The starting design is a 66-residue minibinder that lays helices 1 and 3 against a largely helical face of its target, a hemerythrin domain-containing protein from Brevundimonas.

Target sequence: MIQTHELSSQHALIMDQSRRLSGLVADVGSRGDAMVVRRLMEAIDGLLVQHLSIEDGHLYPALMKSGDPEMRDTAMSAFEDMGGLCAVWAHYRDHWTTDRILSDPRRFRTATDDIIGALSLRIAMEESVLYPAFDALQSGNRGTSAAA

Starting design: SRLEMIKRNLKYVLKFVAKKYNLSKEEIEEVKKRMEEFLESIKGMGFQQAADEFAEFLKKVQKQFA

Structure prediction before any mutation:
């Protein structure tokens, strides 16, 4: 059973590390700087990939199969917009090697703003809309007859 | 675009909030007005900053009706 409070705790850690990444990326100049940035990207990867896999594999499908047609429509639309984030993150992680960061730090800063912005937007939607909807679905399933 | 992504997510929020709090037509129009003001306020921001502002905006809207 998915516990949204555990997912929310993971959001806090992911966002904290993402803010650290943004701060470091602003000032990357040396190979040492880029190596520290790479280590932080790997730490975020360890938090993020598992987190997104759970959501994409369980949370979103559950919302898309709910008995509430409006919840299904909202979840499907949100998943179309945000469900590819795991793949986008993986591409970002693999593309931005130490050498590439050093070669084009301006483009790296833009790419970082894009991926962290997209991640932050997804987290905001999950915290404010989708997690409460999922919690309501779970409560309804335990206590509700099938009279919908 | 990043702005278009935020606009789409505001539409999802409106549908959700309107249903959850059983908003009147007048309340829905007020939320739409606040969403227009929000979109203006984030012009010129980078995506991270705009997404942070989006998170704060969502909290304010839901707190108003909670």
């Amino acid at each position: 059973m998915i516990q949204t409070h555990e997912l929310s705790s993971q959001h806090a850690l992911i966002m904290d590390q993402s803010r650290r990444l943004s701060g470091l990326v602003a000032d990357v100049g040396s190979r040492g700087d880029a190596m520290v940035v790479r280590r932080l990207m790997e730490a975020i990867d360890g938090l993020l990939v598992q987190h997104l896999s759970i959501e994409d594999g369980h949370l979103y499908p559950a919302l898309m199969k709910s008995g509430d047609p409006e919840m299904r429509d909202t979840a499907m639309s949100a998943f179309e917009d945000m469900g590819g984030l795991c793949a986008v993150w993986a591409h970002y992680r693999d593309h931005w090697t130490t050498d590439r960061i050093l070669s084009d730090p301006r483009r790296f800063r833009t790419a970082t703003d894009d991926i962290i912005g997209a991640l932050s937007l997804r987290i905001a939607m999950e915290e404010s809309v989708l997690y409460p909807a999922f919690d309501a679905l779970q409560s309804g399933n335990r206590g509700t007859s099938a009279a919908a | 675009s990043r702005l278009e992504m935020i606009k789409r997510n505001l539409k999802y929020v409106l549908k959700f909030v309107a249903k959850k709090y059983n908003l009147s037509k007048e309340e829905i129009e007020e939320v739409k007005k606040r969403m227009e003001e929000f979109l203006e306020s984030i012009k010129g921001m980078g995506f991270q900053q705009a997404a942070d502002e989006f998170a704060e905006f969502l909290k304010k809207v839901q707190k108003q009706f909670a």

The binder's M5, I6, N9, V13, F47, A51 and F54 gather around the target's L121 and M125, while its R2, R8, K15 and K19 form salt bridges with the target's D114, D81, D73 and E70, respectively. All structures and effects on binding here are computed, not measured. Each variant is compared with the parent, the best design so far, and swaps always name binder residues.

What happens with M5L in helix 1 and F47N in helix 3? The variant is a poorer predicted binder. L5 still meets the target's L121 and adds D81. N47 gains a hydrogen bond to the target's D114 but gives up the ring's contact with G117, A118 and L121, and the binder's R2 loses its salt bridge. Neither swap is kept.

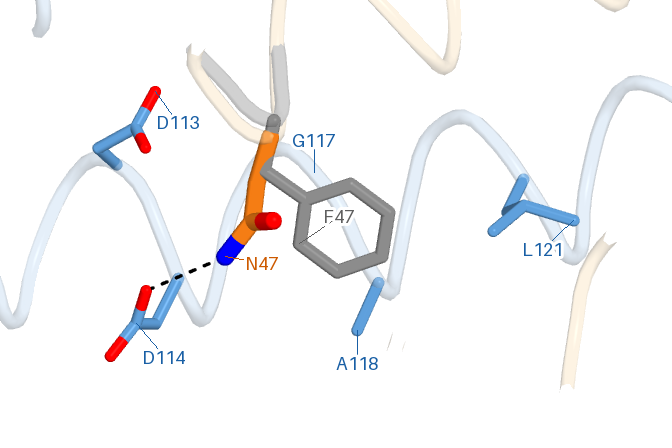
F47N beside the target's D113, D114 and L121, with the old side chain gray, the new one orange and target residues blue. Only one of the repeated predictions is pictured each time, with dashes for its possible hydrogen bonds; the discussion ignores those that don't recur across predictions.

How do M5W, I6V, F47Y and Q62A fare together? The modelled interaction gets much weaker. W5 and V6 still touch the target's L121. Y47 covers the same patch as phenylalanine but loses the backbone hydrogen bond to the target's D113, and A62 cannot bond to the S128 backbone. No single swap can be blamed.

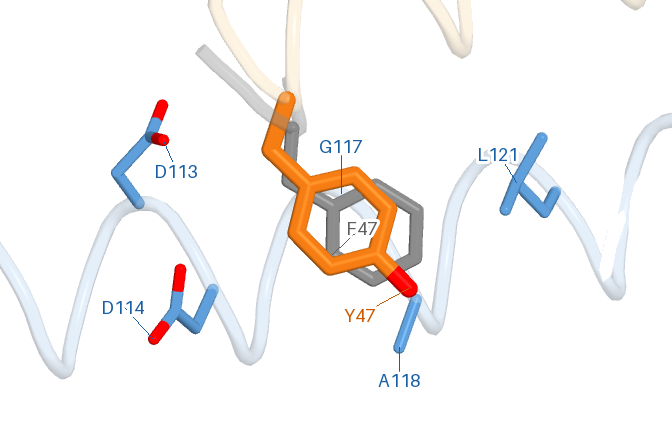
F47Y with the target's D113, D114, G117, A118 and L121.

What about K19R, F47P, Q48F and L58N? They are predicted to weaken binding sharply, and the variant cannot be placed reliably on the target. Proline lacks a backbone NH, so it may disrupt the hydrogen bond from position 47 to the target's D113, though that is only an inference.

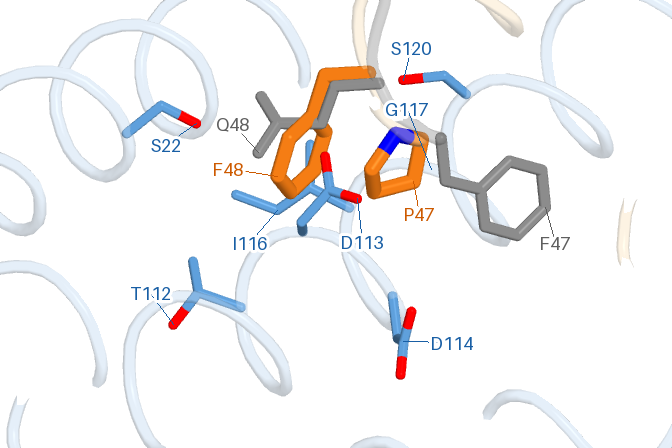
Q48F and F47P near the target's S22, D113 and I116, with the variant laid onto the parent's pose.

Where do R8E, K19Y, Q48F and A55E lead? To a much poorer predicted binder. E8 loses the salt bridge to the target's D81, which probably repels it, and Y19 exchanges the E70 salt bridge for a hydrogen bond to D68. F48 reaches the target's M15 and R19 but drops its bonds to S22 and D113, while E55 meets A124. Removing positive charge beside an acidic surface is a plausible cost.

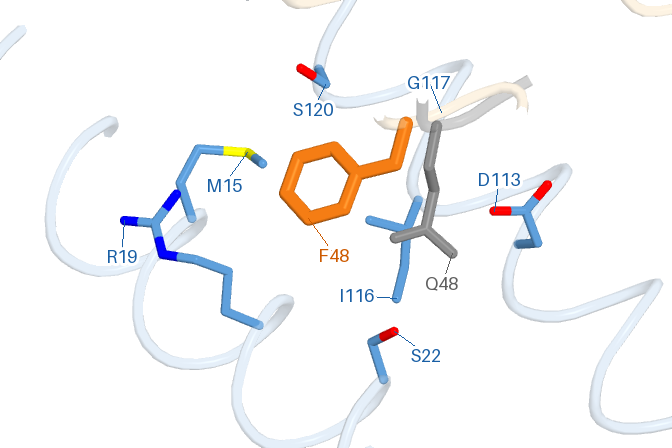
Q48F among the target's M15, R19, S22 and I116.

What comes of G46K, in the loop before helix 3, with Q48Y? The pair is predicted to be deleterious. K46, like glycine, only grazes the target's D113. Y48 keeps the backbone bond to D113 and hydrogen-bonds to the target's R19 instead of S22. These contacts offer no clear explanation, although losing glycine could strain the loop.

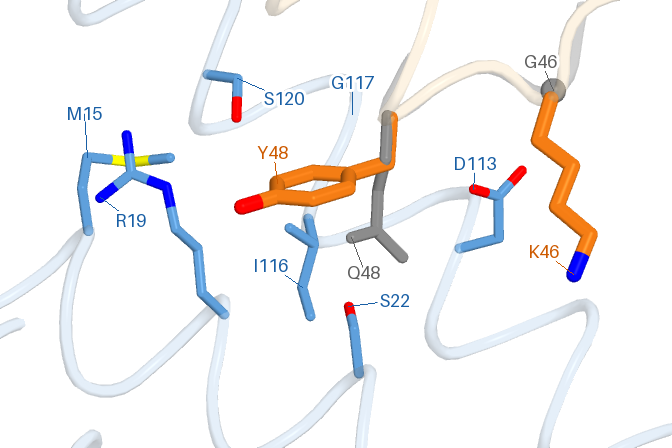
Q48Y and G46K with the target's R19, S22, D113 and I116.

How does the design respond to F16M, F54L, A55V and L58K? It is expected to be a far weaker binder. L54 hardly reaches the target patch of L121, A124 and M125 that phenylalanine covers. M16 moves from the target's V129 to S128, K58 bonds to S128 but leaves A124, and V55 makes no lasting contact. The binder's N9 and V13 also lose M125, suggesting that the hydrophobic center loosens.

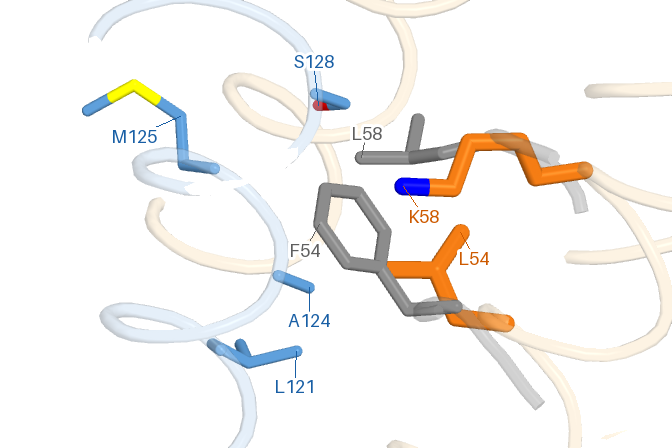
L58K and F54L facing the target's L121, A124, M125 and S128.

What if F47N and Q48F are combined at the start of helix 3? The modelled interaction gets much weaker. N47 again leaves the target's G117, A118 and L121, while F48 spreads over its M15, R19, S22, I116 and S120. Both keep their backbone bonds to D113. The binder's R2 and K15 lose their salt bridges, so some of the cost may arise in helix 1.

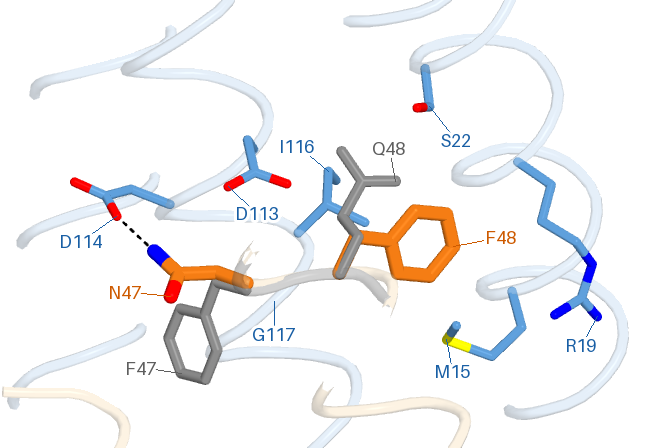
Q48F and F47N with the target's M15, R19, D113 and D114.

What do R2T and A51M do? They are predicted to be strongly deleterious, leaving no dependable model of the complex. In the parent, R2 pairs with the target's D114, and A51 fits against G117, S120 and L121. Methionine may be too large for that close approach, but it is not tested alone.

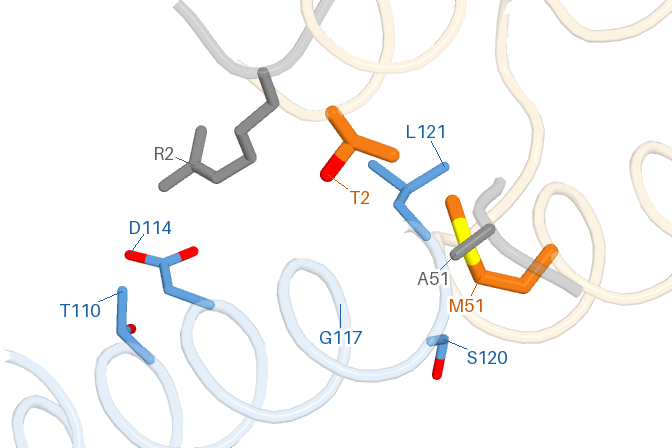
A51M and R2T near the target's D114, G117, S120 and L121.

How about K60R and Q62A, late in helix 3? Together they are predicted to be neutral, and the parent stays. Position 60 has no steady contact with either side chain. A62 gives up the hydrogen bond to the target's S128 backbone, while the binder's F16 picks up M71. That peripheral bond appears dispensable.

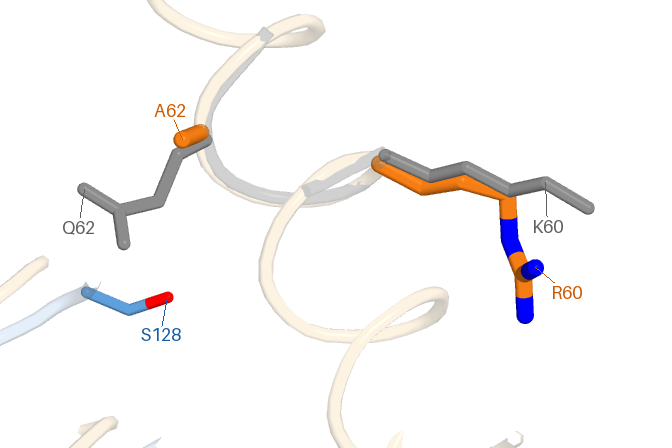
Q62A and K60R with the target's S128.

What is the effect of N9L with L58F? The variant is a much poorer predicted binder. L9 keeps the target's M125 and adds L121. F58 shifts from the target's A124 toward V129, and the binder's V13 loses M125. The larger ring may disturb the fit between the helices.

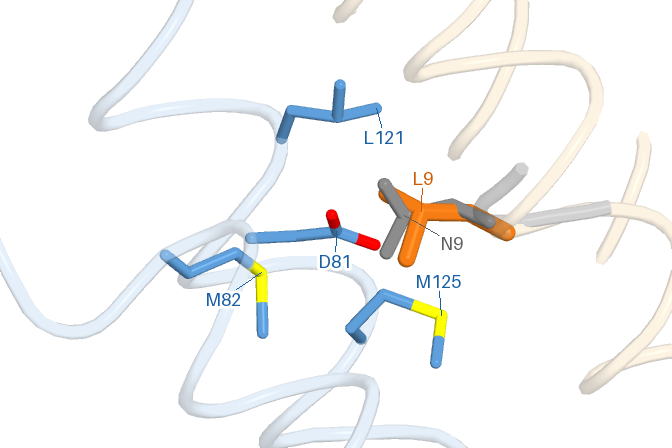
N9L with the target's D81, M82, L121 and M125.

How do Y12M, K19E, Q48R and L58R turn out? They are expected to give a far weaker binder, with no trustworthy placement on the target. E19 puts a negative charge where lysine pairs with the target's E70, and R58 puts a charge where leucine covers A124. M12 removes the hydroxyl that bonds to the target's D81, and R48 replaces the partner of S22. Their separate effects are unknown.

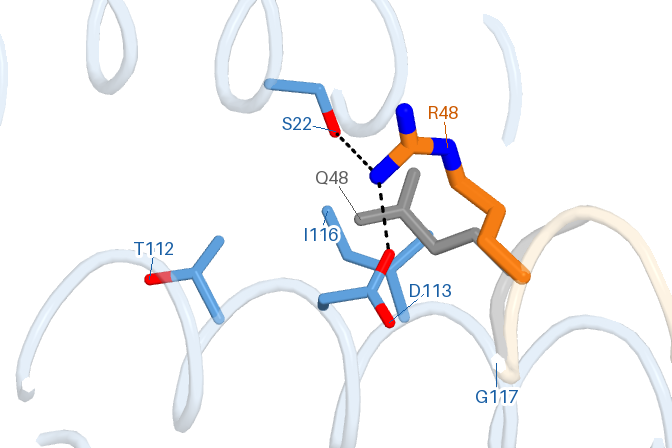
Q48R near the target's S22, D113 and I116.

What follows from R2F and M5K, early in helix 1? The variant is a better predicted binder and becomes the parent. K5 leaves the target's L121 and hydrogen-bonds to the D81 backbone, where a positive side chain may suit the acidic surroundings. F2 has no stable contact, and the salt bridges to the target's D114 and D73 disappear, so the contacts explain the gain only partly.

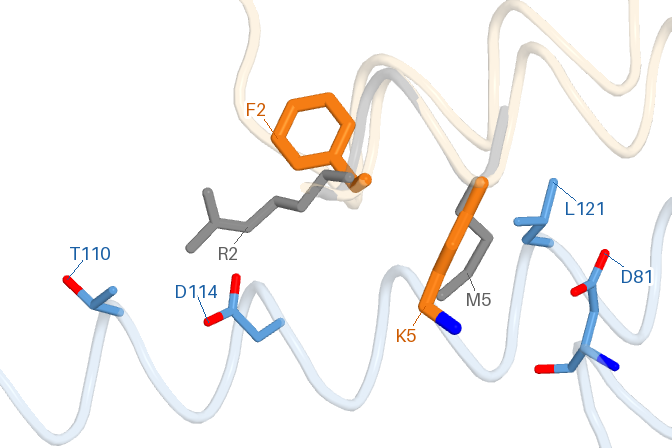
M5K and R2F with the target's D81, D114 and L121.

What do N9L, Y12L, K19R and K59E do to this parent? They are predicted to strengthen binding, and all are carried forward. L9 extends from the target's M125 to M82 and L121, a good hydrophobic match. L12 gives up tyrosine's hydrogen bonds and lies against the target's T74, S77 and A78. R19 bridges both D68 and E70 of the target, where this parent's lysine reaches only D68, and E59 makes no steady contact. The binder's K5 regains L121, and its K15 regains D73. No swap earns sole credit, but L9's presence here points toward L58F as the earlier liability.

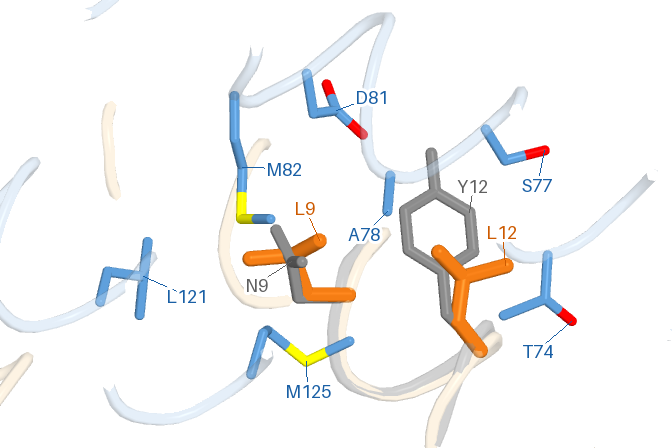
Y12L and N9L with the target's T74, S77, A78, M82, L121 and M125.

How do Q48F and A55G compare with the new parent? Predicted binding is about unchanged, and neither is kept. F48 trades the hydrogen bond to the target's S22 for broader contact, including M15 and R19, and retains the D113 backbone bond. G55, like alanine, just brushes the target's A124.

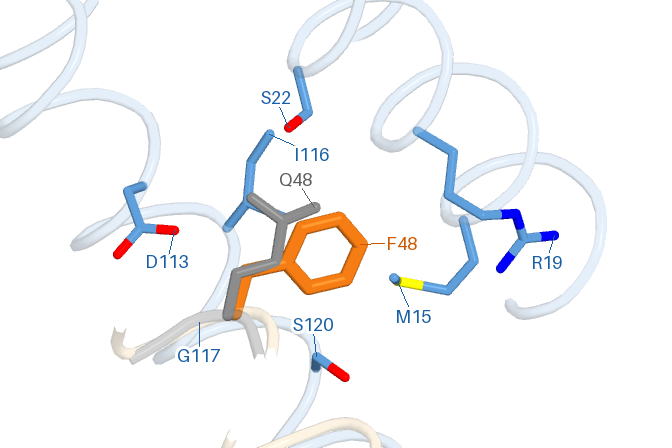
Q48F beside the target's M15, R19, S22 and S120.

What do F47N and Q48F do in this background? They are predicted to be neutral, so the parent stands. Their own contacts match those in their earlier pairing, but now the binder's F2 settles onto the target's G117 and L121. It may fill in for the missing F47 ring, which would help explain why the same swaps fare differently in different parents.

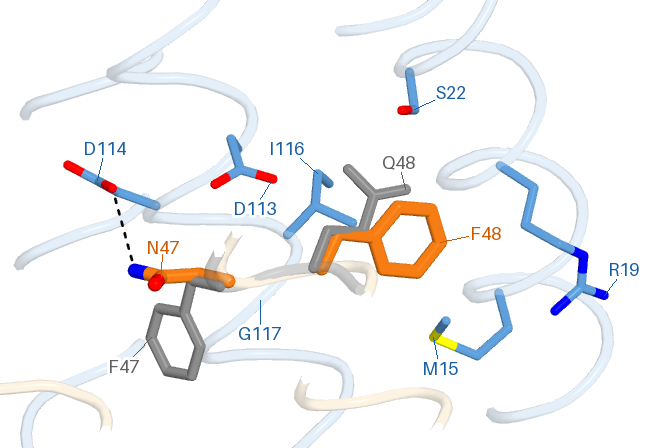
Q48F and F47N near the target's R19, D113, D114 and G117.

What results from R8M, L9Y, L12V and Q48N? The modelled interaction gets weaker. M8 touches the target's D81 without a salt bridge, although the binder's K5 forms one and Y9 adds a hydrogen bond there. The shorter V12 leaves the target's T74, S77 and A78 for M125, and N48 bonds to D113 and G117 instead of S22. The new polar contacts apparently do not offset the losses.

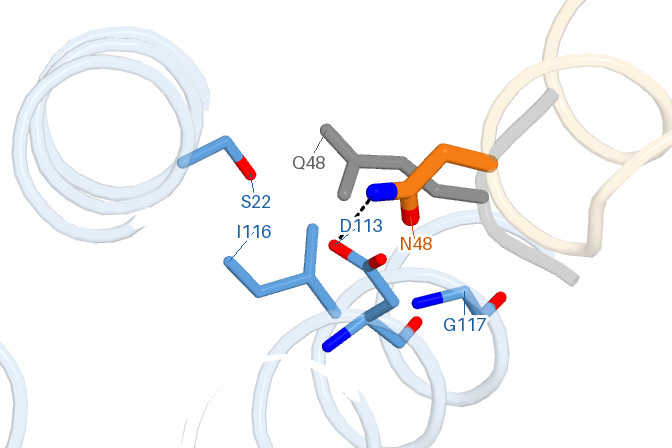
Q48N with the target's S22, D113, I116 and G117.

The best design overall carries R2F, M5K, N9L, Y12L, K19R and K59E. It is a better predicted binder than the start, with a confidently modelled interface.

Final design: SFLEKIKRLLKLVLKFVARKYNLSKEEIEEVKKRMEEFLESIKGMGFQQAADEFAEFLEKVQKQFA

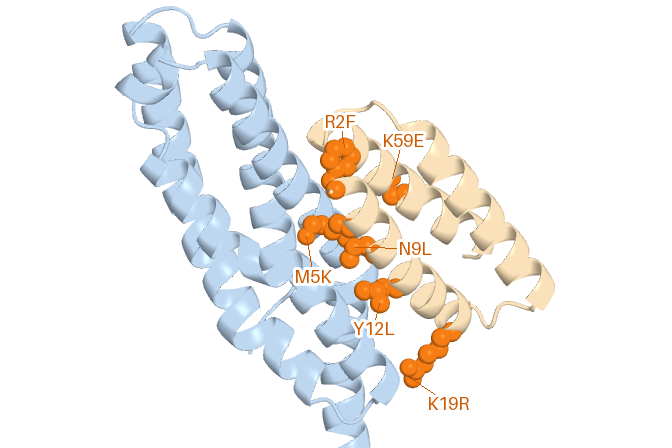
The final complex, with the target pale blue, the binder pale orange and side chains that differ from the start as orange spheres.

The predictions favor hydrophobic cover over the target's L121, A124 and M125, supplied by the binder's I6, L9, V13, F54 and L58, with L12 and F16 alongside and a small alanine at 51. They favor positive side chains at binder positions 5, 8, 15 and 19, facing the target's D81, D73, D68 and E70. Binder positions 47 and 48 hold the target's D113 through backbone hydrogen bonds. Phenylalanine suits 47, though asparagine is tolerated when F2 covers the vacated surface, and 48 can accept glutamine or phenylalanine. The side-chain bonds from binder positions 2 and 62 appear optional.

The predictions argue against acids at binder positions 8 and 19, proline at 47, added bulk at 51, a smaller residue at 54 and the tested replacements of L58. Each was tried only alongside other swaps, so these remain inferences.